The target is a plasmid stabilization protein from Phyllobacteriaceae, or possibly one domain of it.

Target sequence: MLVVTPRAARDLDDIHSYIAHDDPSAANDVMRRLVKALKMIAERPAIGRQGATGARRHEWSVPGLPYLIPYRVEAERVIILRVFHTARLRPLDWS

The site is mostly helical, taking in target residues between A9 and A42, along with L2 on a strand. The binder is a nanobody, numbered sequentially along its chain rather than by an antibody scheme.

Starting binder: QVQLQESGGGLVQPGGSLRLSCAASGTIALLFSVGWYRQAPGKERELVASIDSRSKTKYAESVEGRFTISRDNVKNTLYLQMNSLKPEDTAMYYCRDRVFDSWGQGTQVTVSS

The two are predicted to dock like this:
């Protein structure tokens, strides 16, 4: 079973809203790709990098997008904790 | 994909109340930006209420103060509480996931004296 925490749901809505302000079609495409990543994690929770401790914590870097998905594996469910934008800055955008 | 199923419609007298539910299912049943729409015979489908992940809501002017949208992310269910129902609220009510552009099959609400 896949569970998306309230924090992860806010992250996803913020991502969609941010992109949709300028390009609604791109926002939908990014969201579909993120949900495909969530489906893959739910089906194969071992694909993410494991945390260093025995907390059953994993992270998946979404190929081709600047997002990282930390999640936890429990006996009957996979819990999506966050969807972060990785901090990627372009030199041309500095004031 | 997400599959959406509405329930809770029916026949009610003016001034009555109904609560509509929309259950999301599928491999991943997530509700990020969702809403209720309605279509009366011979009219275009119109937005009734929407809610986002921050619980920011929008309502059609014709229902504001009478209808309340809410969401339960544990159950992946969207709700519409409809109070003070009027004959002009008679329509087929649909839920929609705005991210995946998915619609339910609809539930009929009929307000008749």
């Amino acid at each position: 079973m896949l569970v998306v925490t309230p924090r992860a749901a806010r992250d996803l809505d913020d991502i969609h809203s941010y992109i949709a302000h300028d390009d609604p079609s791109a926002a939908n495409d990014v969201m579909r790709r993120l949900v495909k990543a969530l489906k893959m994690i739910a089906e194969r929770p071992a694909i993410g990098r494991q945390g260093a401790t025995g907390a059953r914590r994993h992270e998946w870097s979404v190929p081709g997008l600047p997002y990282l998905i930390p999640y936890r594996v429990e006996a009957e469910r996979v819990i999506i904790l966050r969807v972060f934008h990785t901090a990627r800055l372009r030199p041309l955008d500095w004031s | 994909q997400v599959q959406l199923q509405e329930s809770g419609g029916g026949l009610v007298q003016p001034g009555g109340s109904l609560r509509l539910s929309c259950a999301a299912s599928g491999t991943i049943a997530l509700l990020f930006s969702v809403g209720w729409y309605r279509q009366a015979p011979g009219k275009e489908r119109e937005l009734v209420a929407s809610i986002d992940s921050r619980s920011k809501t929008k309502y059609a002017e014709s229902v504001e103060g009478r209808f309340t949208i809410s969401r339960d992310n544990v159950k992946n269910t969207l709700y519409l509480q409809m109070n003070s129902l009027k004959p002009e609220d008679t329509a087929m009510y649909y839920c929609r996931d705005r991210v995946f552009d998915s619609w339910g099959q609809g539930t009929q609400v009929t307000v008749s004296s």

All structures and outcomes here are computed predictions, untested by experiment. Each mutant carries replacements in the binder and is compared with the incumbent, the best design so far. We begin with the starting binder, which has no reliable placement on the target.

## Positions 52, 53 and 99

Problem: What affinity change is expected from D to K at position 52 and S to Y at 53, in CDR2, with V to L at 99, in CDR3?

Solution: A predicted decrease. The mutant reverses a charge and enlarges two side chains, but neither design docks convincingly, so contacts cannot explain the difference. The incumbent stays.

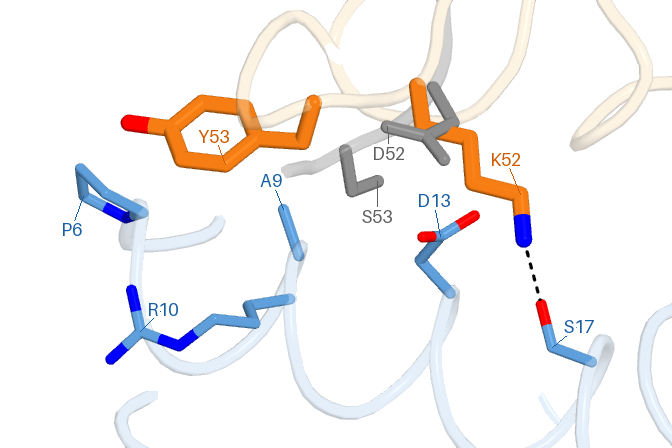
S to Y at 53 and D to K at 52, with old side chains in gray, new ones in orange and target residues P6, A9, R10, D13 and S17 in blue. Dashes in these pictures mark polar contacts in a single prediction; only those that persist from model to model count as bonds in the text.

## Positions 28, 30, 98 and 100

Problem: Are I to P at position 28 and L to D at 30, in CDR1, with R to L at 98 and F to L at 100, in CDR3, likely to harm binding?

Solution: Yes, they are predicted to be harmful. Proline restricts the backbone and two replacements alter charge, but without a dependable pose we cannot assign a cause. None is kept.

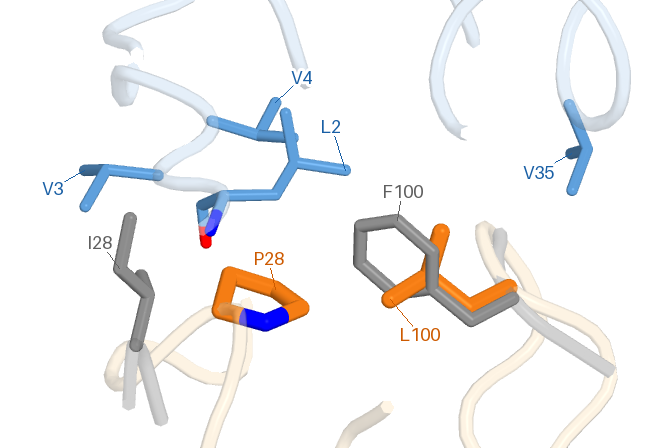
I to P at 28 and F to L at 100, with the old binder laid onto the new pose, shown with target L2, V3, V4 and V35.

## Positions 30, 52 and 101

Problem: Is a mutant with L to R at position 30, D to V at 52 and D to E at 101 predicted to bind worse than the incumbent?

Solution: No, far better, and it becomes the incumbent. A credible pose now appears. Binder R30 forms a salt bridge with target D13, and binder V52 offers a nonpolar surface to target P24. Binder E101, in CDR3, makes no lasting contact. The first two pairings make chemical sense, but the three replacements arrive together and none can claim the gain alone.

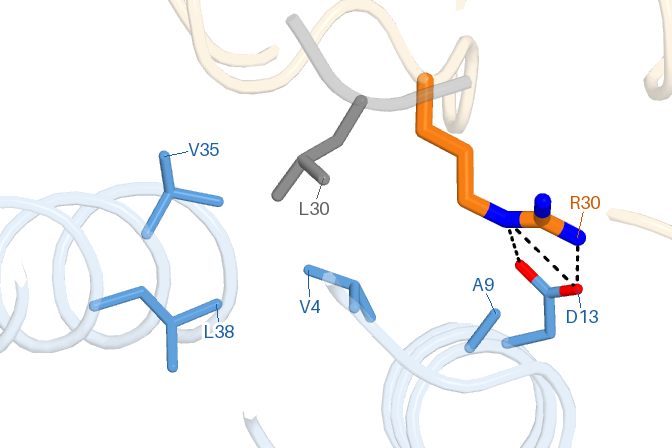
L to R at 30, with target V4, A9, D13, V35 and L38.

## Position 100

Problem: Does F to L at position 100 give the target a stronger partner in the model?

Solution: No, a far weaker one, so phenylalanine stays. Its ring lies against target R32 and V35, whereas the smaller leucine finds no stable contact. Elsewhere, binder Q1 loses a hydrogen bond to target K39, binder I28 shifts from target V35 to K39, and binder F32 trades target H16 for V35. Binder S33 gains a hydrogen bond to target N28. The penalty may reflect this wider rearrangement.

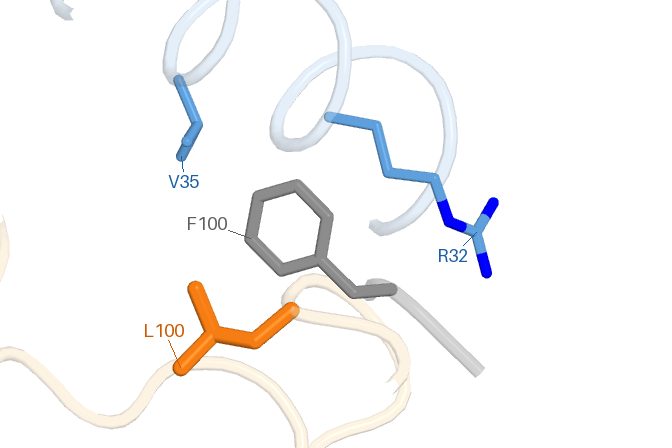
F to L at 100, with target R32 and V35.

## Position 100 again

Problem: Is F to E at position 100 predicted to improve or worsen binding?

Solution: To improve it, and the glutamate is carried forward. The ring's packing against target R32 and V35 gives way to a salt bridge with target K39. Binder Q1 loses its hydrogen bond to that lysine, and binder V99 leaves target N28. A long, polar side chain plausibly suits this partly charged surface, though one comparison cannot show that the bridge is required.

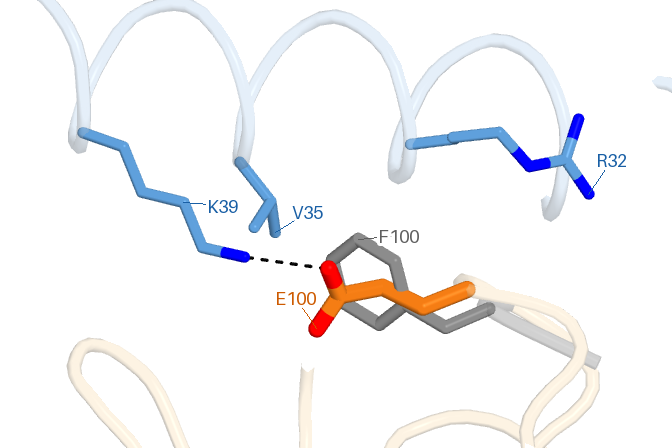
F to E at 100, with target R32, V35 and K39.

## Positions 55, 98, 99 and 100

Problem: Should we expect worse binding from S to R at position 55, R to K at 98, V to T at 99 and E to Q at 100?

Solution: Yes, the prediction is far worse, and all four are dropped. In CDR2, binder S55 grazes target S17, while arginine holds no contact. Binder K98 preserves a backbone hydrogen bond to target R32. Binder T99 still packs against target M31 and R32 but loses valine's backbone hydrogen bond to R32. Binder Q100 touches target V35 and exchanges the salt bridge with target K39 for a hydrogen bond. We cannot separate these effects.

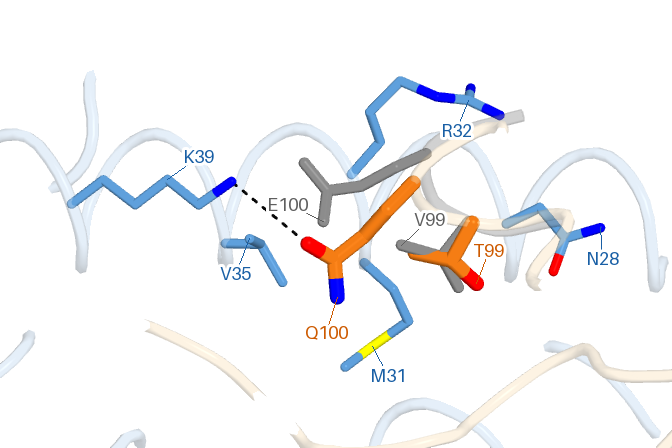
V to T at 99 and E to Q at 100, with target N28, M31, R32, V35 and K39.

## Position 53

Problem: What is the expected affinity change for S to K at position 53?

Solution: A large predicted decrease, so serine stays. It only brushes target H16 and A20, yet with lysine the whole binder loses its reliable placement. A likely reading is that there is little room for a larger side chain against this helix.

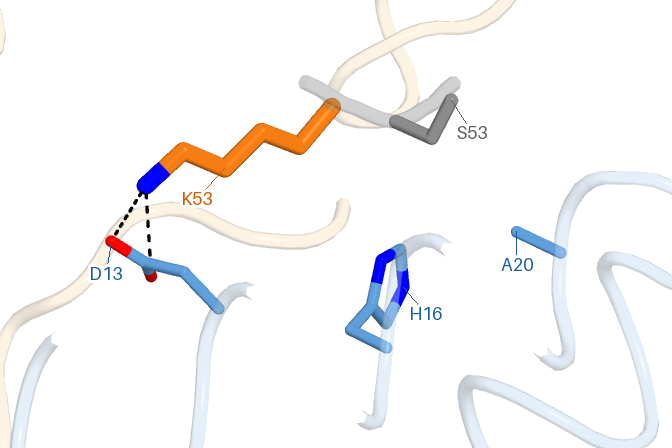
S to K at 53, with target D13, H16 and A20.

## Position 28

Problem: Is I to V at position 28 likely to harm binding?

Solution: No, it is predicted to be neutral, and the incumbent stands. Isoleucine nestles against target L2, V35 and L38. Valine, one carbon smaller, lets go of L2 but keeps the other two, apparently enough for this hydrophobic patch.

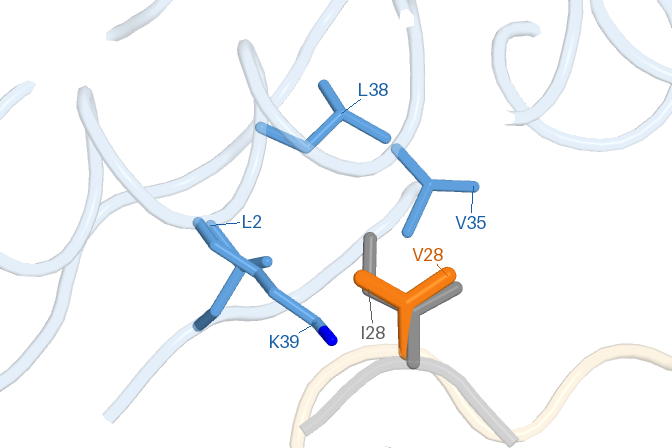
I to V at 28, with target L2, V35, L38 and K39.

## Positions 30, 53 and 54

Problem: Is a mutant with R to V at position 30, S to G at 53 and R to A at 54 modelled as a worse binder than the incumbent?

Solution: Yes, far worse, and it is discarded. In the incumbent, binder R30 touches target A9 and pairs with target D13, while binder R54, in CDR2, lies along target D14 and S17 and pairs with D14. The mutant has no trustworthy pose. Removing both positive charges from an acidic patch may be responsible, but glycine's flexibility could also matter.

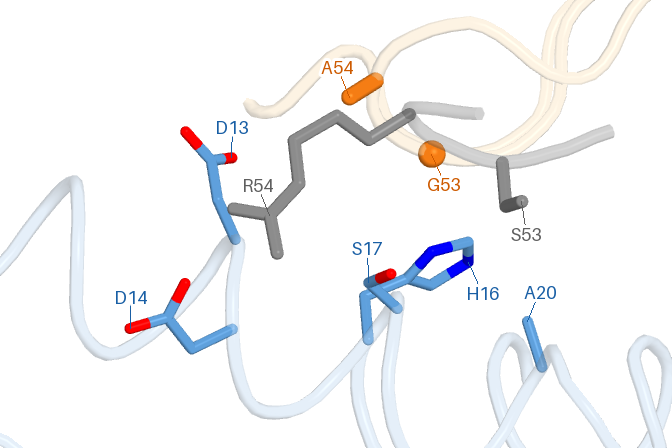
R to A at 54 and S to G at 53, with the mutant laid onto the earlier pose, shown with target D13, D14, H16, S17 and A20.

## Position 101

Problem: Would E to V at position 101 be expected to give the target a stronger partner?

Solution: No, a weaker one is predicted, and glutamate remains. Both side chains only skim target R32, and binder V99 even gains contact with target N28. The contacts do not explain the loss, though a negative charge near that arginine may help without close pairing.

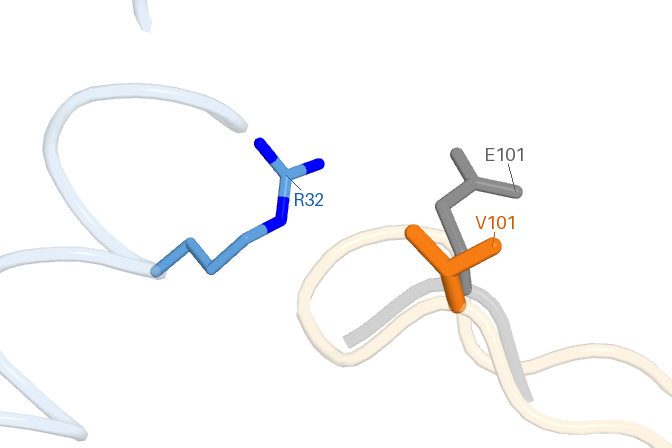
E to V at 101, with target R32.

## Positions 28, 31, 55 and 98

Problem: Do I to V at position 28, L to M at 31, S to D at 55 and R to D at 98 improve or worsen predicted binding?

Solution: They improve it, and all four enter the incumbent. Binder V28 again keeps target V35 and L38 while releasing L2. Binder position 31, in CDR1, stays without a steady contact, and position 55 still grazes target S17. Binder D98 retains the backbone hydrogen bond to target R32, while binder V99 and E101 gain packing against target N28 and R32, respectively.

Reversing the charge at 98 may ease repulsion near target R32, but only the replacement at 28 has been tried alone, with no clear effect.

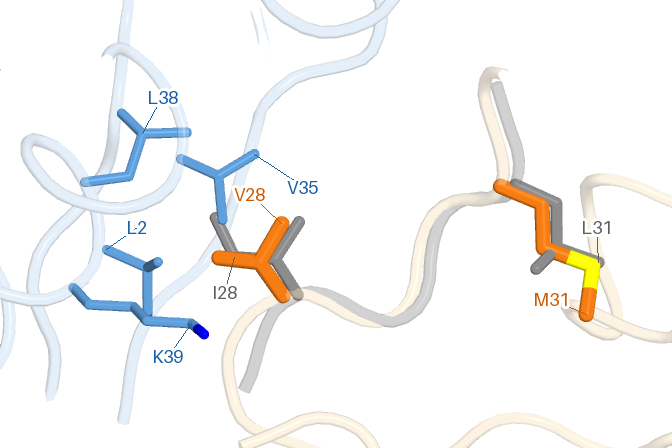
I to V at 28 and L to M at 31, with target L2, V35, L38 and K39.

## Charge at position 100

Problem: Should E to R at position 100 make the mutant bind worse than the incumbent?

Solution: No, the prediction is about the same, and glutamate is retained. The salt bridge with target K39 disappears, and arginine makes only glancing contact with target V35. That bridge therefore seems dispensable in this incumbent. The contacts do not reveal why arginine is tolerated where leucine earlier was not, though the surrounding sequence has changed.

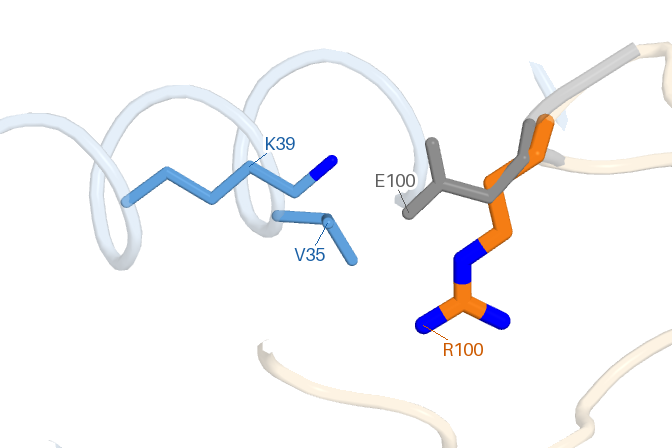
E to R at 100, with target V35 and K39.

## Position 30

Problem: What affinity change do we expect from R to I at position 30?

Solution: None to speak of in the model, so arginine stays. Its contact with target A9 and salt bridge with target D13 give way to isoleucine packing against target V4. Meanwhile binder R54 picks up a salt bridge with D13. The new hydrophobic contact and the second arginine may together compensate.

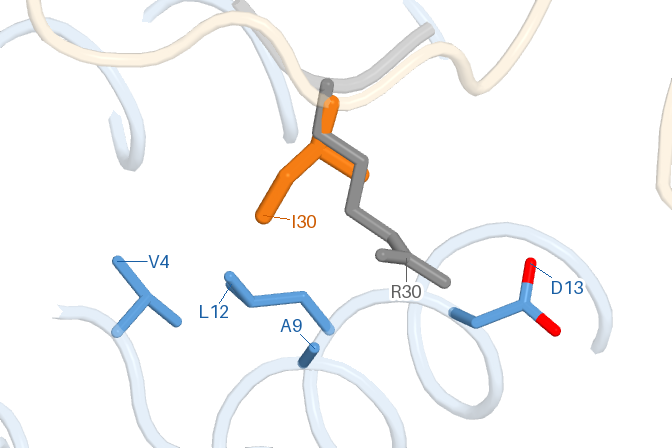
R to I at 30, with target V4, A9, L12 and D13.

## Position 53 again

Problem: Is S to V at position 53 likely to be harmful to binding?

Solution: Yes, the predicted harm is large, and serine is kept. Valine presses against target H16, which serine only brushes along with A20. In CDR1, binder T27 loses target L2 and K39, although binder V28 gains K39 and binder R30 packs against target D13. As with lysine, extra bulk here may push the binder out of its preferred fit.

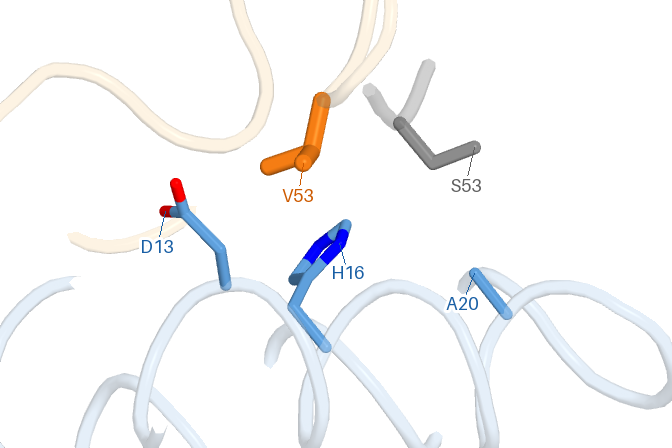
S to V at 53, with target D13, H16 and A20.

## Positions 27, 28 and 32

Problem: Is a mutant with T to D at position 27, V to T at 28 and F to M at 32, all in CDR1, predicted to bind worse?

Solution: Yes, worse, and the incumbent holds. Binder D27 keeps target L2 but loses K39. The more polar binder T28 keeps target V35 and trades L38 for K39. Binder M32 meets the same target residues as phenylalanine: L12, D13, H16 and M31. Binder R30 also loses its bridge to target D13 and gains contact with V4. This mutant alone cannot tell us which replacement is costly.

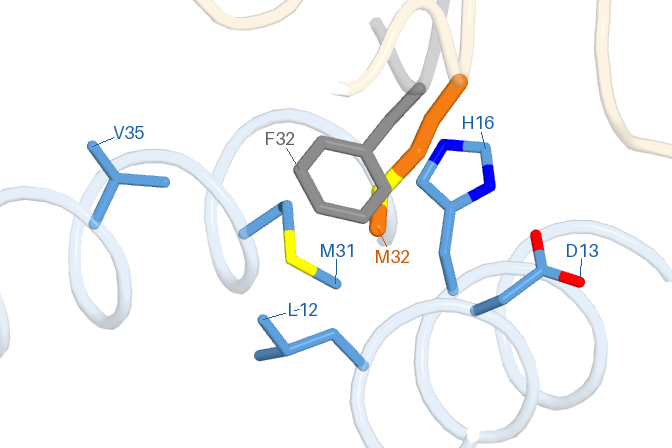
F to M at 32, with target L12, D13, H16, M31 and V35.

## Position 32

Problem: Does F to M at position 32, by itself, give the target a stronger predicted partner?

Solution: No, a weaker one, so phenylalanine stays. Methionine again reaches target L12, D13, H16 and M31. However, binder T27 cedes target L2 and K39 to binder V28, and binder R30 loses its bridge to target D13, while binder S33 gains a hydrogen bond to target N28. A flat, rigid ring may seat CDR1 better than a flexible chain touching the same neighbors.

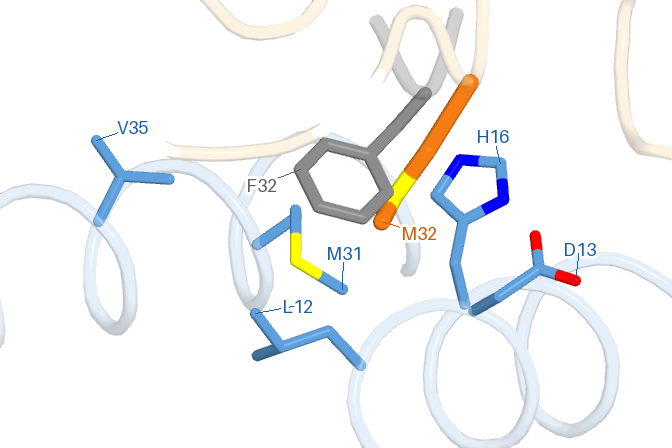
F to M at 32, with target L12, D13, H16, M31 and V35.

## What this target wants

The best design is the incumbent formed by the replacements at 28, 31, 55 and 98, on top of those at 30, 52, 101 and 100. It has a confidently modelled interface and is predicted to bind far better than the starting binder.

Final binder: QVQLQESGGGLVQPGGSLRLSCAASGTVARMFSVGWYRQAPGKERELVASIVSRDKTKYAESVEGRFTISRDNVKNTLYLQMNSLKPEDTAMYYCRDDVEESWGQGTQVTVSS

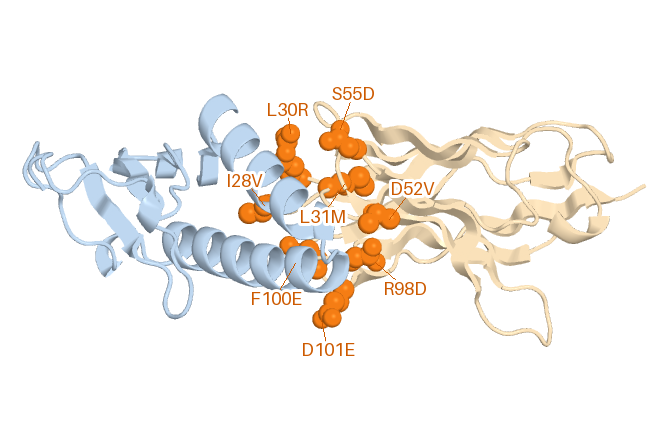
The whole final complex, with the target in pale blue, the binder in pale orange and side chains that differ from the start as orange spheres.

In CDR1, the predictions favor hydrophobic packing: the ring of binder F32 against target L12, D13, H16 and M31, and valine or isoleucine at 28 against target V35 and L38. Binder T27 adds contact with target L2 and K39. Position 30 accepts either arginine pairing with target D13 or isoleucine touching target V4.

In CDR2, the favored design sets nonpolar V52 against target P24 and positive R54 against target D13 and D14, though neither is varied alone. Position 53 prefers its small serine.

In CDR3, the favored loop is acidic and faces basic target residues. Binder D98 and V99 make backbone hydrogen bonds to target R32, with V99 also packing against target N28, M31 and R32. Binder E101 forms a salt bridge with target R32 in the final model, and binder E100 forms one with target K39, although arginine does about as well at 100.

The predictions argue against larger side chains at 53, methionine at 32, leucine at 100 and valine at 101, and suggest caution about removing the arginines at 30 and 54 together.